# Mutations at a nanobody interface with a DUF2384 domain-containing protein

The target was a DUF2384 domain-containing protein from Bacillota.

Target sequence: MNNEELKHKIHSMASSTLTEEIYISPVGLLMKIGVLSAKDYEDWRCGRVPYLEKVCKANLRKLSFIMKELRAYALENQLKPSWTAYNRWGVKGKKIPLRFSKSGDALIEKAYATHYVANTANNVR

Starting nanobody, numbered sequentially along the chain: EVQLVESGGGVVQPGRSLRLSCAASGFTFSLYFMHWVRQAPGKGLEWIGNIKSGSTIDYNPSLKSLVTISRDDSTNTLYLQMNSLRAEDTAIYYCARDERPIFGDGPDVPAYWGKGTLVTVSS

Here is the predicted structure of the unmutated complex.
């Protein structure tokens, strides 16, 4: 899949997400476009793998492109960025933050954890 | 549209086991936490548990030894296995989809409900 085809798929899947939900998550988009399986997401959320990108079915250059295109879509559609926590499932009492990227770079980590929220009550329905 | 259809209810004798099913359609099943909830006659709703993905399950502590929740994302089906049934397990059993998809942290809120299936435990 070339970058232009991938761009169209990203925008299509993002638009489709907003027909059901009030926000788009980068991780959810990765699943919708087939880069991340439900099983690998579970393994990551349960702390069985060290970082999300390790189980993504795309190289880091393609992942960076996907993230850039999602941010562009969000800006074009006036979605509001909203950081949310991703902590390890199955741990009582304490919160253990999960790692997204191979590098651990703070900007990349923040980008993966940023949901893009549809603005207005008319999108709640 | 979200549709949830429970089945497998009926009259069973005390001490027996029963497996309930919930057929889901109208949404991407694998992206949502699923819940089981029951309501005994004349009582309020009692949360049984939820399942985040195939192996990550939270149970109501008072029911944990009595029930097992599972899901099959390939057939869009949620299951509740109940063992050693007692008269007090007589209830309408509902499956429910969580309000939000499985991404990010947040509260677990059953929001879209099936019609329920009646289980009557009677000798």
């Amino acid at each position: 899949m070339n970058n232009e085809e991938l761009k169209h798929k990203i925008h299509s899947m993002a638009s489709s997400t907003l027909t059901e939900e009030i926000y788009i998550s980068p991780v959810g988009l990765l699943m919708k476009i087939g880069v991340l399986s439900a099983k690998d997401y579970e393994d990551w959320r349960c702390g069985r793998v060290p970082y999300l990108e390790k189980v993504c079915k795309a190289n880091l250059r393609k992942l960076s492109f996907i993230m850039k295109e999602l941010r562009a879509y969000a800006l074009e559609n006036q979605l509001k960025p909203s950081w949310t926590a991703y902590n390890r499932w199955g741990v009582k009492g304490k919160k253990i933050p999960l790692r997204f990227s191979k590098s651990g770079d703070a900007l990349i980590e923040k980008a993966y954890a940023t949901h893009y929220v549809a603005n207005t009550a008319n999108n709640v329905r | 549209e979200v549709q949830l259809v429970e089945s497998g209810g009926g009259v069973v004798q005390p001490g027996r086991s029963l497996r309930l099913s919930c057929a889901a359609s109208g949404f991407t099943f694998s992206l949502y936490f699923m819940h089981w909830v029951r309501q005994a006659p004349g009582k309020g709703l009692e949360w049984i548990g939820n399942i985040k993905s195939g192996s990550t399950i939270d149970y109501n502590p008072s029911l944990k030894s009595l029930v097992t929740i599972s899901r099959d994302d390939s057939t869009n089906t949620l299951y509740l296995q109940m063992n050693s049934l007692r008269a007090e397990d007589t209830a309408i059993y509902y499956c429910a989809r969580d309000e939000r998809p499985i991404f990010g942290d947040g509260p677990d809120v059953p929001a879209y409900w099936g019609k329920g299936t009646l289980v009557t435990v009677s000798s």

All structures and outcomes described here were computed predictions, not experimental measurements.

## Contacts around target Tyr23, Glu42 and Trp89

Round 1 put tryptophan in place of Phe33 in the binder's CDR1 and threonine in place of Pro101 in CDR3, and the predicted verdict was greatly reduced binding. Phe33 had rested against target Trp89, and Pro101 against target Glu21 and Tyr23. The variant could not be placed reliably on the target. Crowding by the larger ring or loss of proline's rigidity could have been responsible, but the mutations were not separated.

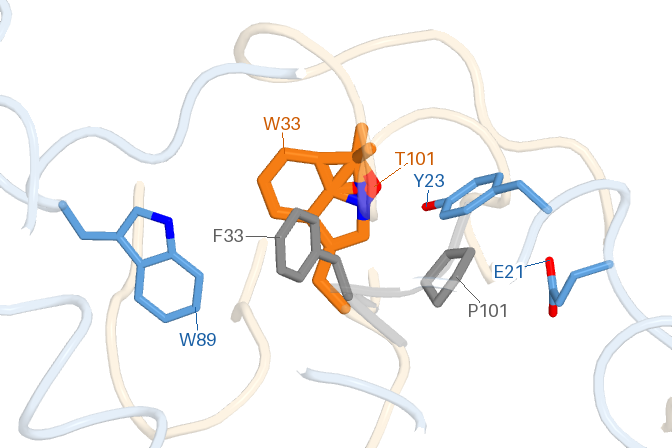
Trp33 and Thr101 overlaid on the baseline pose near target Glu21, Tyr23 and Trp89, with old side chains gray, new ones orange and target residues blue. Only one of the repeated predictions is pictured each time, with dashes for its possible hydrogen bonds; the text goes by what most predictions agree on, which may be fewer bonds.

Round 2 tried asparagine in place of Gly54 in CDR2; modelled binding dropped sharply. Gly54 had only grazed target Glu42, and the variant had no dependable pose, so the contacts did not explain the loss. The loop may have had difficulty accommodating a side chain of this size.

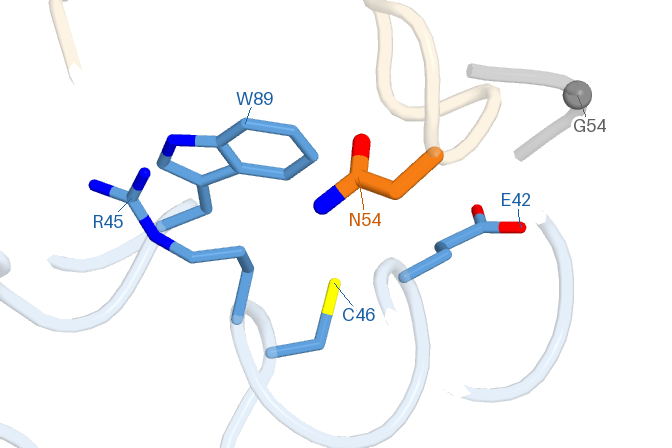
Asparagine in place of Gly54, overlaid on the baseline pose near target Glu42, Arg45, Cys46 and Trp89.

## CDR2 and CDR3 at the target's Glu42 helix and Tyr86 loop

For round 3, with lysine in place of binder Ser53 and tryptophan in place of Asp105, the predicted outcome was a large loss of affinity. Ser53 in CDR2 had hydrogen-bonded to target Glu42. Asp105 in CDR3 had formed a salt bridge with target Arg45 and lain along the Ala85–Asn87 loop, hydrogen-bonding to Ala85 and Asn87. Both polar sites changed at once, and no convincing complex emerged.

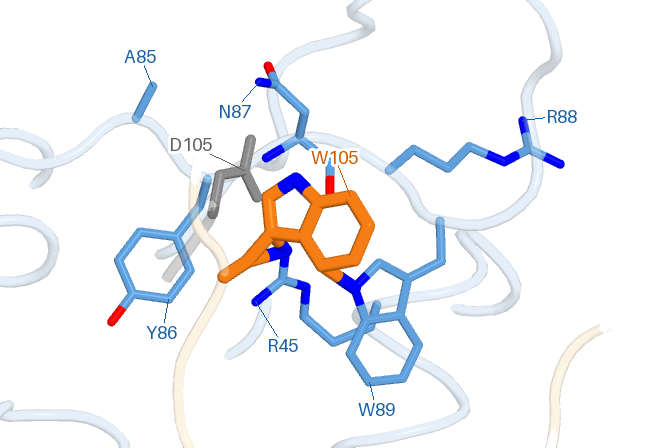
Tryptophan in place of Asp105, with target Arg45 and Ala85 through Trp89.

The round 4 variant, carrying only tryptophan in place of Asp105, looked in the prediction like a far worse binder than the baseline. This mutation was thus enough by itself to leave the binding mode uncertain. A bulky, neutral indole cannot pair with the charge of target Arg45, and it probably also disrupted the hydrogen bonds to target Asn87.

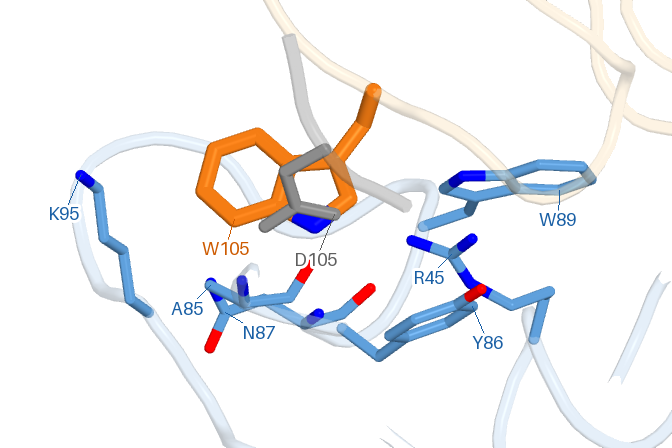
Tryptophan in place of Asp105, overlaid on the baseline pose near target Arg45, Ala85, Tyr86 and Asn87.

Threonine in place of Phe103 with tyrosine in place of Gly104, both in CDR3, made round 5 a heavy loser for predicted binding. Phe103 had nestled among target Ser25, Val27, Gly28, Met31 and Tyr41, a largely nonpolar, mostly helical patch, while the Gly104 backbone had hydrogen-bonded to target Tyr86. No trustworthy pose resulted. Threonine may have underfilled the patch, tyrosine may have crowded its neighbours, or both.

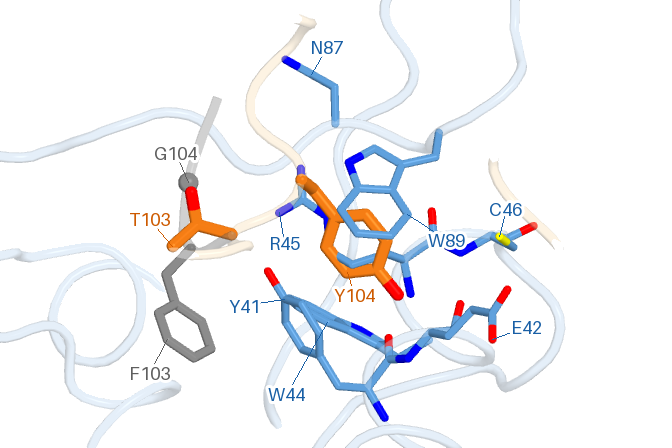
Binder Thr103 and Tyr104 overlaid on the baseline pose near target Tyr41, Glu42, Trp44, Arg45 and Asn87.

Owing to aspartate in place of binder Ser53 in round 6, the modelled complex weakened greatly. Serine had touched and hydrogen-bonded to target Glu42, whereas the variant had no well-defined position on the target. Repulsion between neighbouring carboxylates was a likely cause.

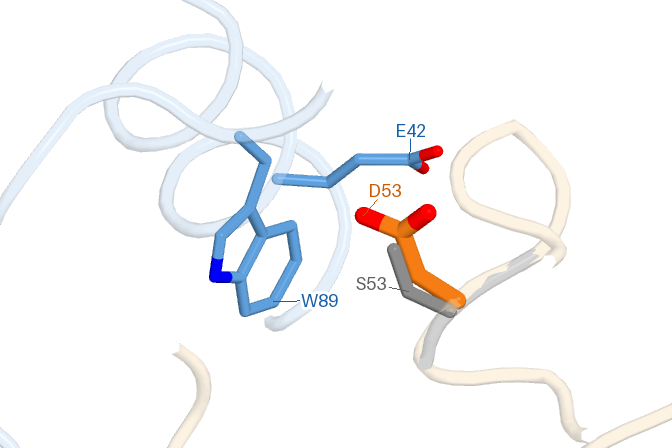
Aspartate in place of Ser53, overlaid on the baseline pose near target Glu42 and Trp89.

In round 7, the computed verdict on histidine in place of binder Gly54 and leucine in place of Gly104 was much weaker binding. The glycines had sat beside target Glu42 and Tyr86, respectively, and their replacements could not be located with confidence. Each mutation added bulk and restricted the backbone, so either could have contributed.

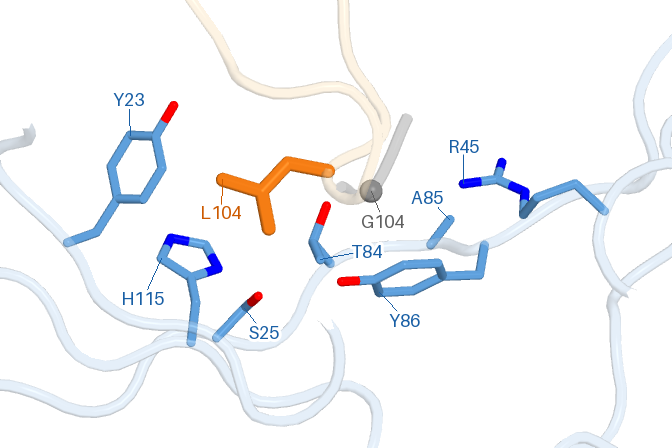
Leucine in place of Gly104, with target Tyr23, Ser25, Arg45, Tyr86 and His115.

Round 8 tested tryptophan in place of binder Gly104 alone; predicted binding fell steeply. The variant gave no reliable complex in which to follow the backbone hydrogen bond to target Tyr86. Glycine lets a main chain approach its partner closely, and a large ring plausibly prevented that.

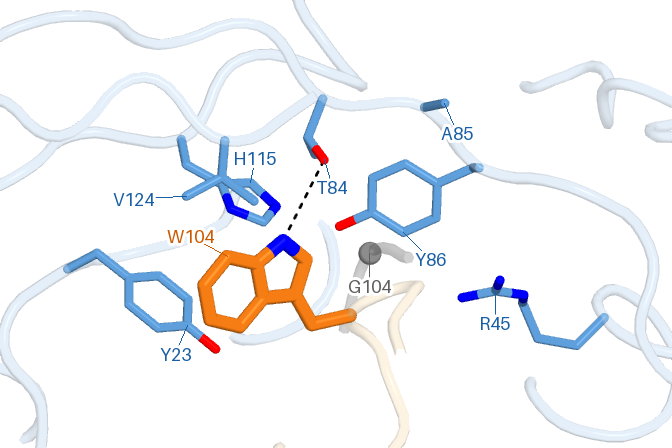
Tryptophan in place of Gly104, with target Tyr23, Arg45, Thr84, Tyr86 and His115.

Round 9 combined glutamate in place of Arg100 with leucine in place of Phe103 in CDR3, and the expected outcome was a large loss of affinity. Arg100 had merely brushed target Tyr23, whereas Phe103 had occupied the patch around target Val27 and Tyr41. The new pose was uncertain. Leucine is hydrophobic but lacks a broad, flat ring, which may have mattered, although the charge reversal could not be excluded.

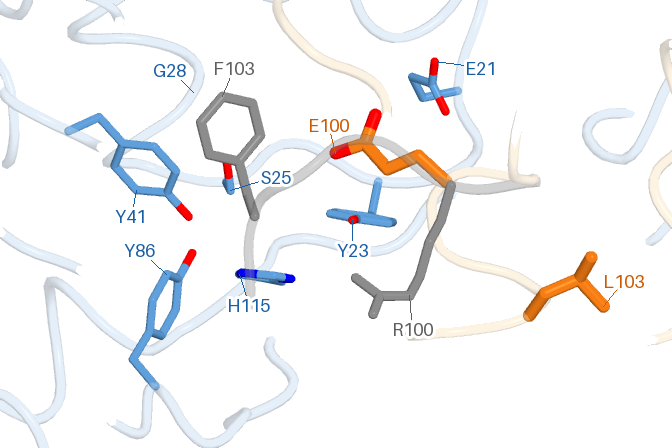
Binder Glu100 and Leu103 overlaid on the baseline pose near target Glu21, Tyr23, Ser25, Gly28 and Tyr41.

With glycine in place of binder Ser53 and aspartate in place of Phe103, the round 10 variant appeared by computation to bind far less well than the baseline. It had no credible docking arrangement. One mutation removed a hydroxyl beside target Glu42, and the other directed a charge at the nonpolar patch. Burying a carboxylate is generally costly, but this round alone could not apportion the loss.

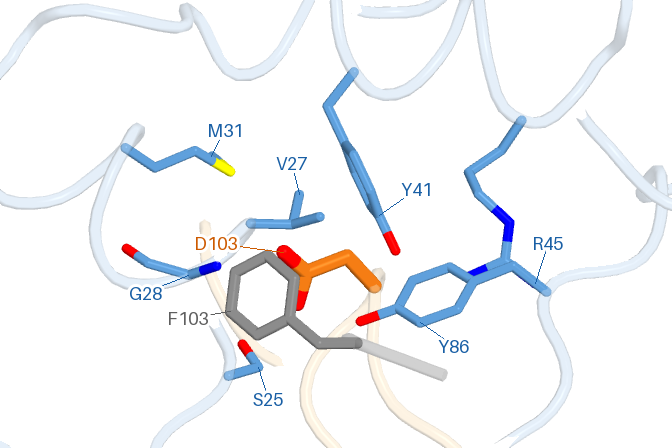
Aspartate in place of Phe103, with target Ser25, Val27, Gly28, Met31 and Tyr41.

## Contacts with target Glu21, Met31 and Tyr86

Asparagine in place of Tyr32 in CDR1, the round 11 mutation, counted as a loser for predicted binding. Tyr32 had both leaned on target Glu21 and hydrogen-bonded to it, and the variant could not be positioned securely. Asparagine can also donate hydrogen bonds, but it was probably too short to reach.

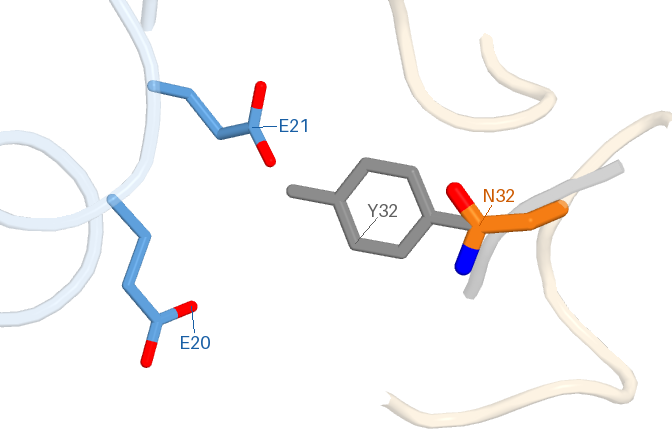
Asparagine in place of Tyr32, with target Glu20 and Glu21.

As a result of tyrosine in place of Leu31 in CDR1, the computed complex of round 12 became much weaker. Leucine had made a nonpolar contact with Met31 on a target helix, and no dependable pose was found for tyrosine. Its greater length or its polar hydroxyl may have suited that surface poorly.

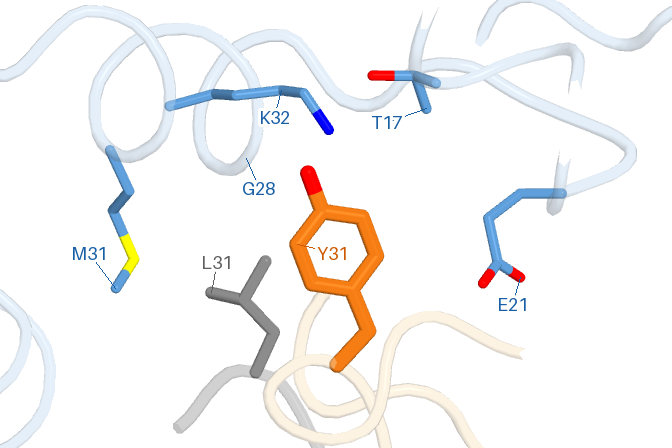
Tyrosine in place of binder Leu31, with target Glu21, Gly28, Met31 and Lys32.

The predicted verdict on round 13, asparagine in place of binder Gly104, was greatly reduced binding. The variant's placement was again unresolved. Since a modest polar side chain fared badly, as tryptophan had, the backbone contact with target Tyr86 seemed to need glycine's small size or conformational freedom.

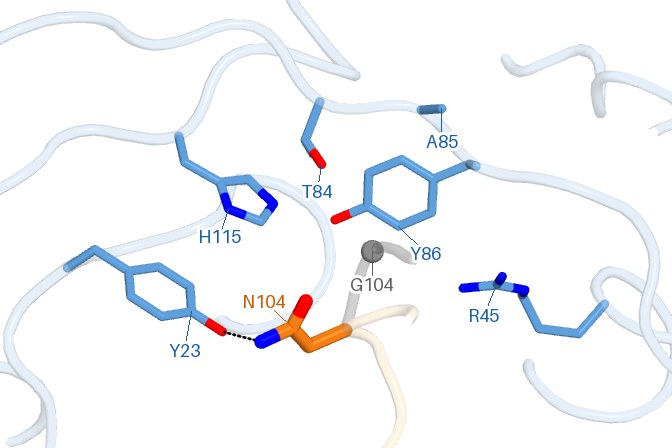
Asparagine in place of Gly104, with target Tyr23, Arg45, Ala85, Tyr86 and His115.

Round 14 tried histidine in place of Phe27 and arginine in place of Tyr32, both in CDR1; modelled binding held about steady. Neither residue at position 27 engaged the target consistently. Arg32 exchanged tyrosine's hydrogen bond and packing for a salt bridge with the same target residue, Glu21, suggesting that a long cationic side chain could serve similarly. Neither mutation was retained, and the starting design remained the baseline.

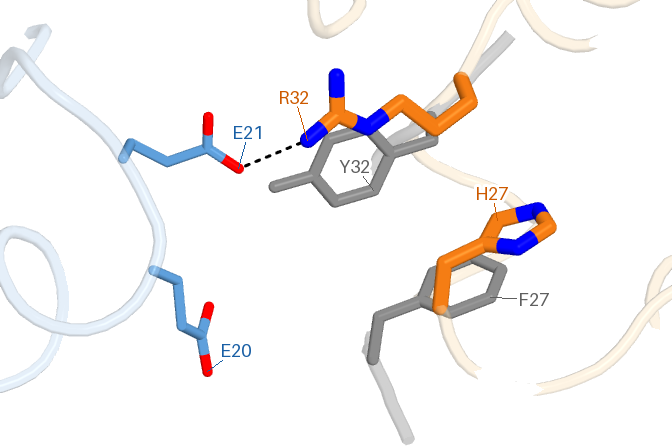
Histidine in place of Phe27 and arginine in place of Tyr32, with target Glu20 and Glu21.

## Binder loops facing target Glu21, Lys32 and Glu42

For round 15, with serine in place of Gly54 in CDR2 and lysine in place of Glu99 in CDR3, the predicted outcome was a gain of affinity. Ser54, like glycine, only grazed target Glu42. Glu99 had lacked a stable contact, whereas Lys99 lightly touched target Glu21, and binder Ile102 gained packing against target Trp89. The charge reversal may have suited the acidic Glu21, and serine may have fitted where the larger asparagine had not, but neither effect was isolated. Both mutations entered the baseline.

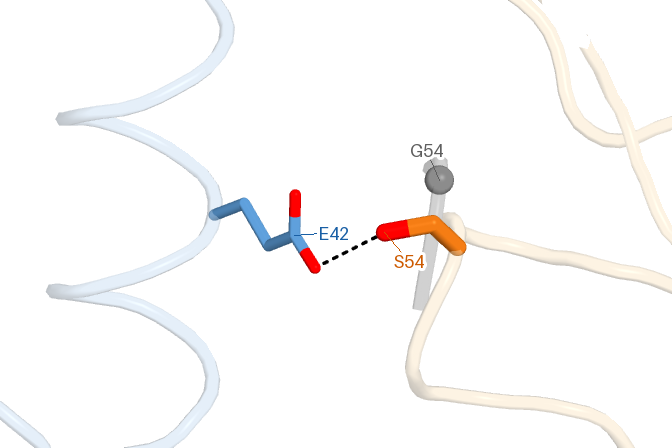
Serine in place of Gly54, with target Glu42.

The round 16 variant, with phenylalanine in place of Leu31 in CDR1 and asparagine in place of Asp98 in CDR3, looked in the model like a better binder than the new baseline. Phe31 kept the contact with target Met31 and extended it to Lys32, whose long aliphatic stem can lie against a ring. Position 98 had no persistent target contact before or after. The wider packing was a plausible cause, and would implicate the hydroxyl in tyrosine's earlier loss, but the baseline had changed and Asn98 could have acted indirectly. Both mutations were carried forward.

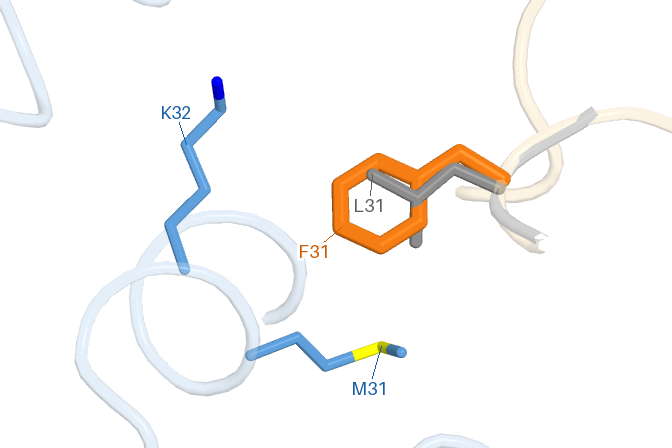
Phenylalanine in place of binder Leu31, with target Met31 and Lys32.

In round 17, glycine in place of Ser53 in CDR2 was a winner for predicted binding. Position 53 gave up its hydrogen bond to target Glu42 and kept only a glancing contact, but binder Ser54 and Thr56 gained backbone hydrogen bonds with that glutamate. Glycine probably let the loop settle more favorably around it. This also pointed to Asp103 as the likelier liability in round 10, albeit on a different baseline. The mutation was kept.

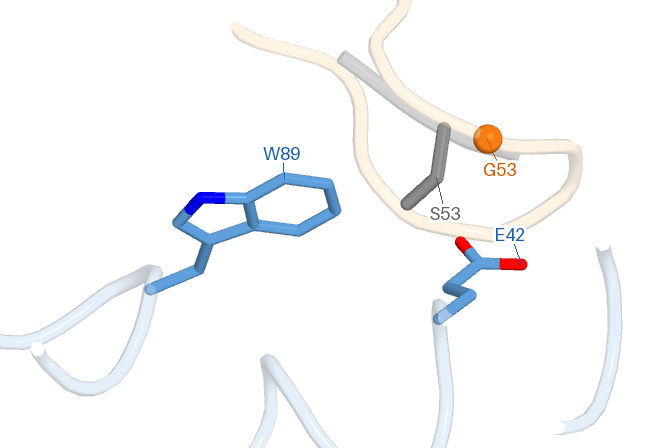
Glycine in place of Ser53, with target Glu42 and Trp89.

## The interface as a whole

The best design carried Phe31, Gly53, Ser54, Asn98 and Lys99. It was predicted to bind far better than the starting nanobody, and its interface was modelled with confidence.

Final sequence: EVQLVESGGGVVQPGRSLRLSCAASGFTFSFYFMHWVRQAPGKGLEWIGNIKGSSTIDYNPSLKSLVTISRDDSTNTLYLQMNSLRAEDTAIYYCARNKRPIFGDGPDVPAYWGKGTLVTVSS

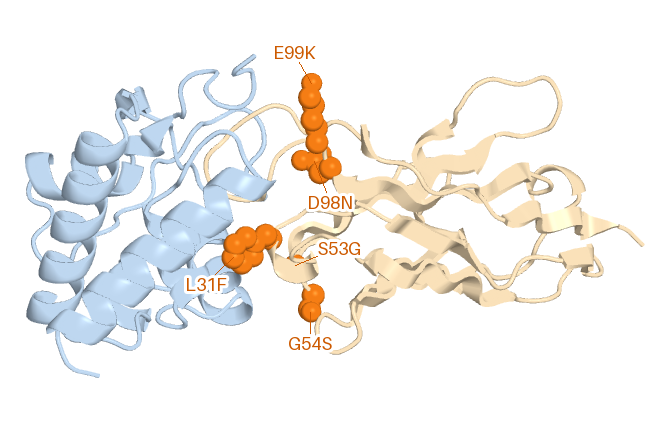
The final complex, with the target pale blue, the binder pale orange and side chains that differ from the start as orange spheres.

The predictions favored leaving binder Pro101 through Asp105 intact. Pro101 lay against target Glu21 and Tyr23, and Ile102 made backbone hydrogen bonds with target Tyr41 and Arg45. Position 104 was best left as glycine beside target Tyr86, and position 105 as aspartate for target Arg45 and Asn87. Phenylalanine appeared preferable at 103 for the nonpolar patch, although it was never mutated alone.

In CDR2, the predictions favored small, uncharged residues at 53 through 56, able to hydrogen-bond around target Glu42, while binder Phe33, Lys52 and Thr56 covered target Trp89. In CDR1, they favored a nonpolar residue at 31, phenylalanine in the best design, and a long hydrogen-bond donor at 32, tyrosine or possibly arginine, for target Glu21. The binder changes to avoid, on these predictions, were a side chain at 104, tryptophan at 105, an acid at 53, asparagine at 54, tyrosine at 31 and a short residue at 32.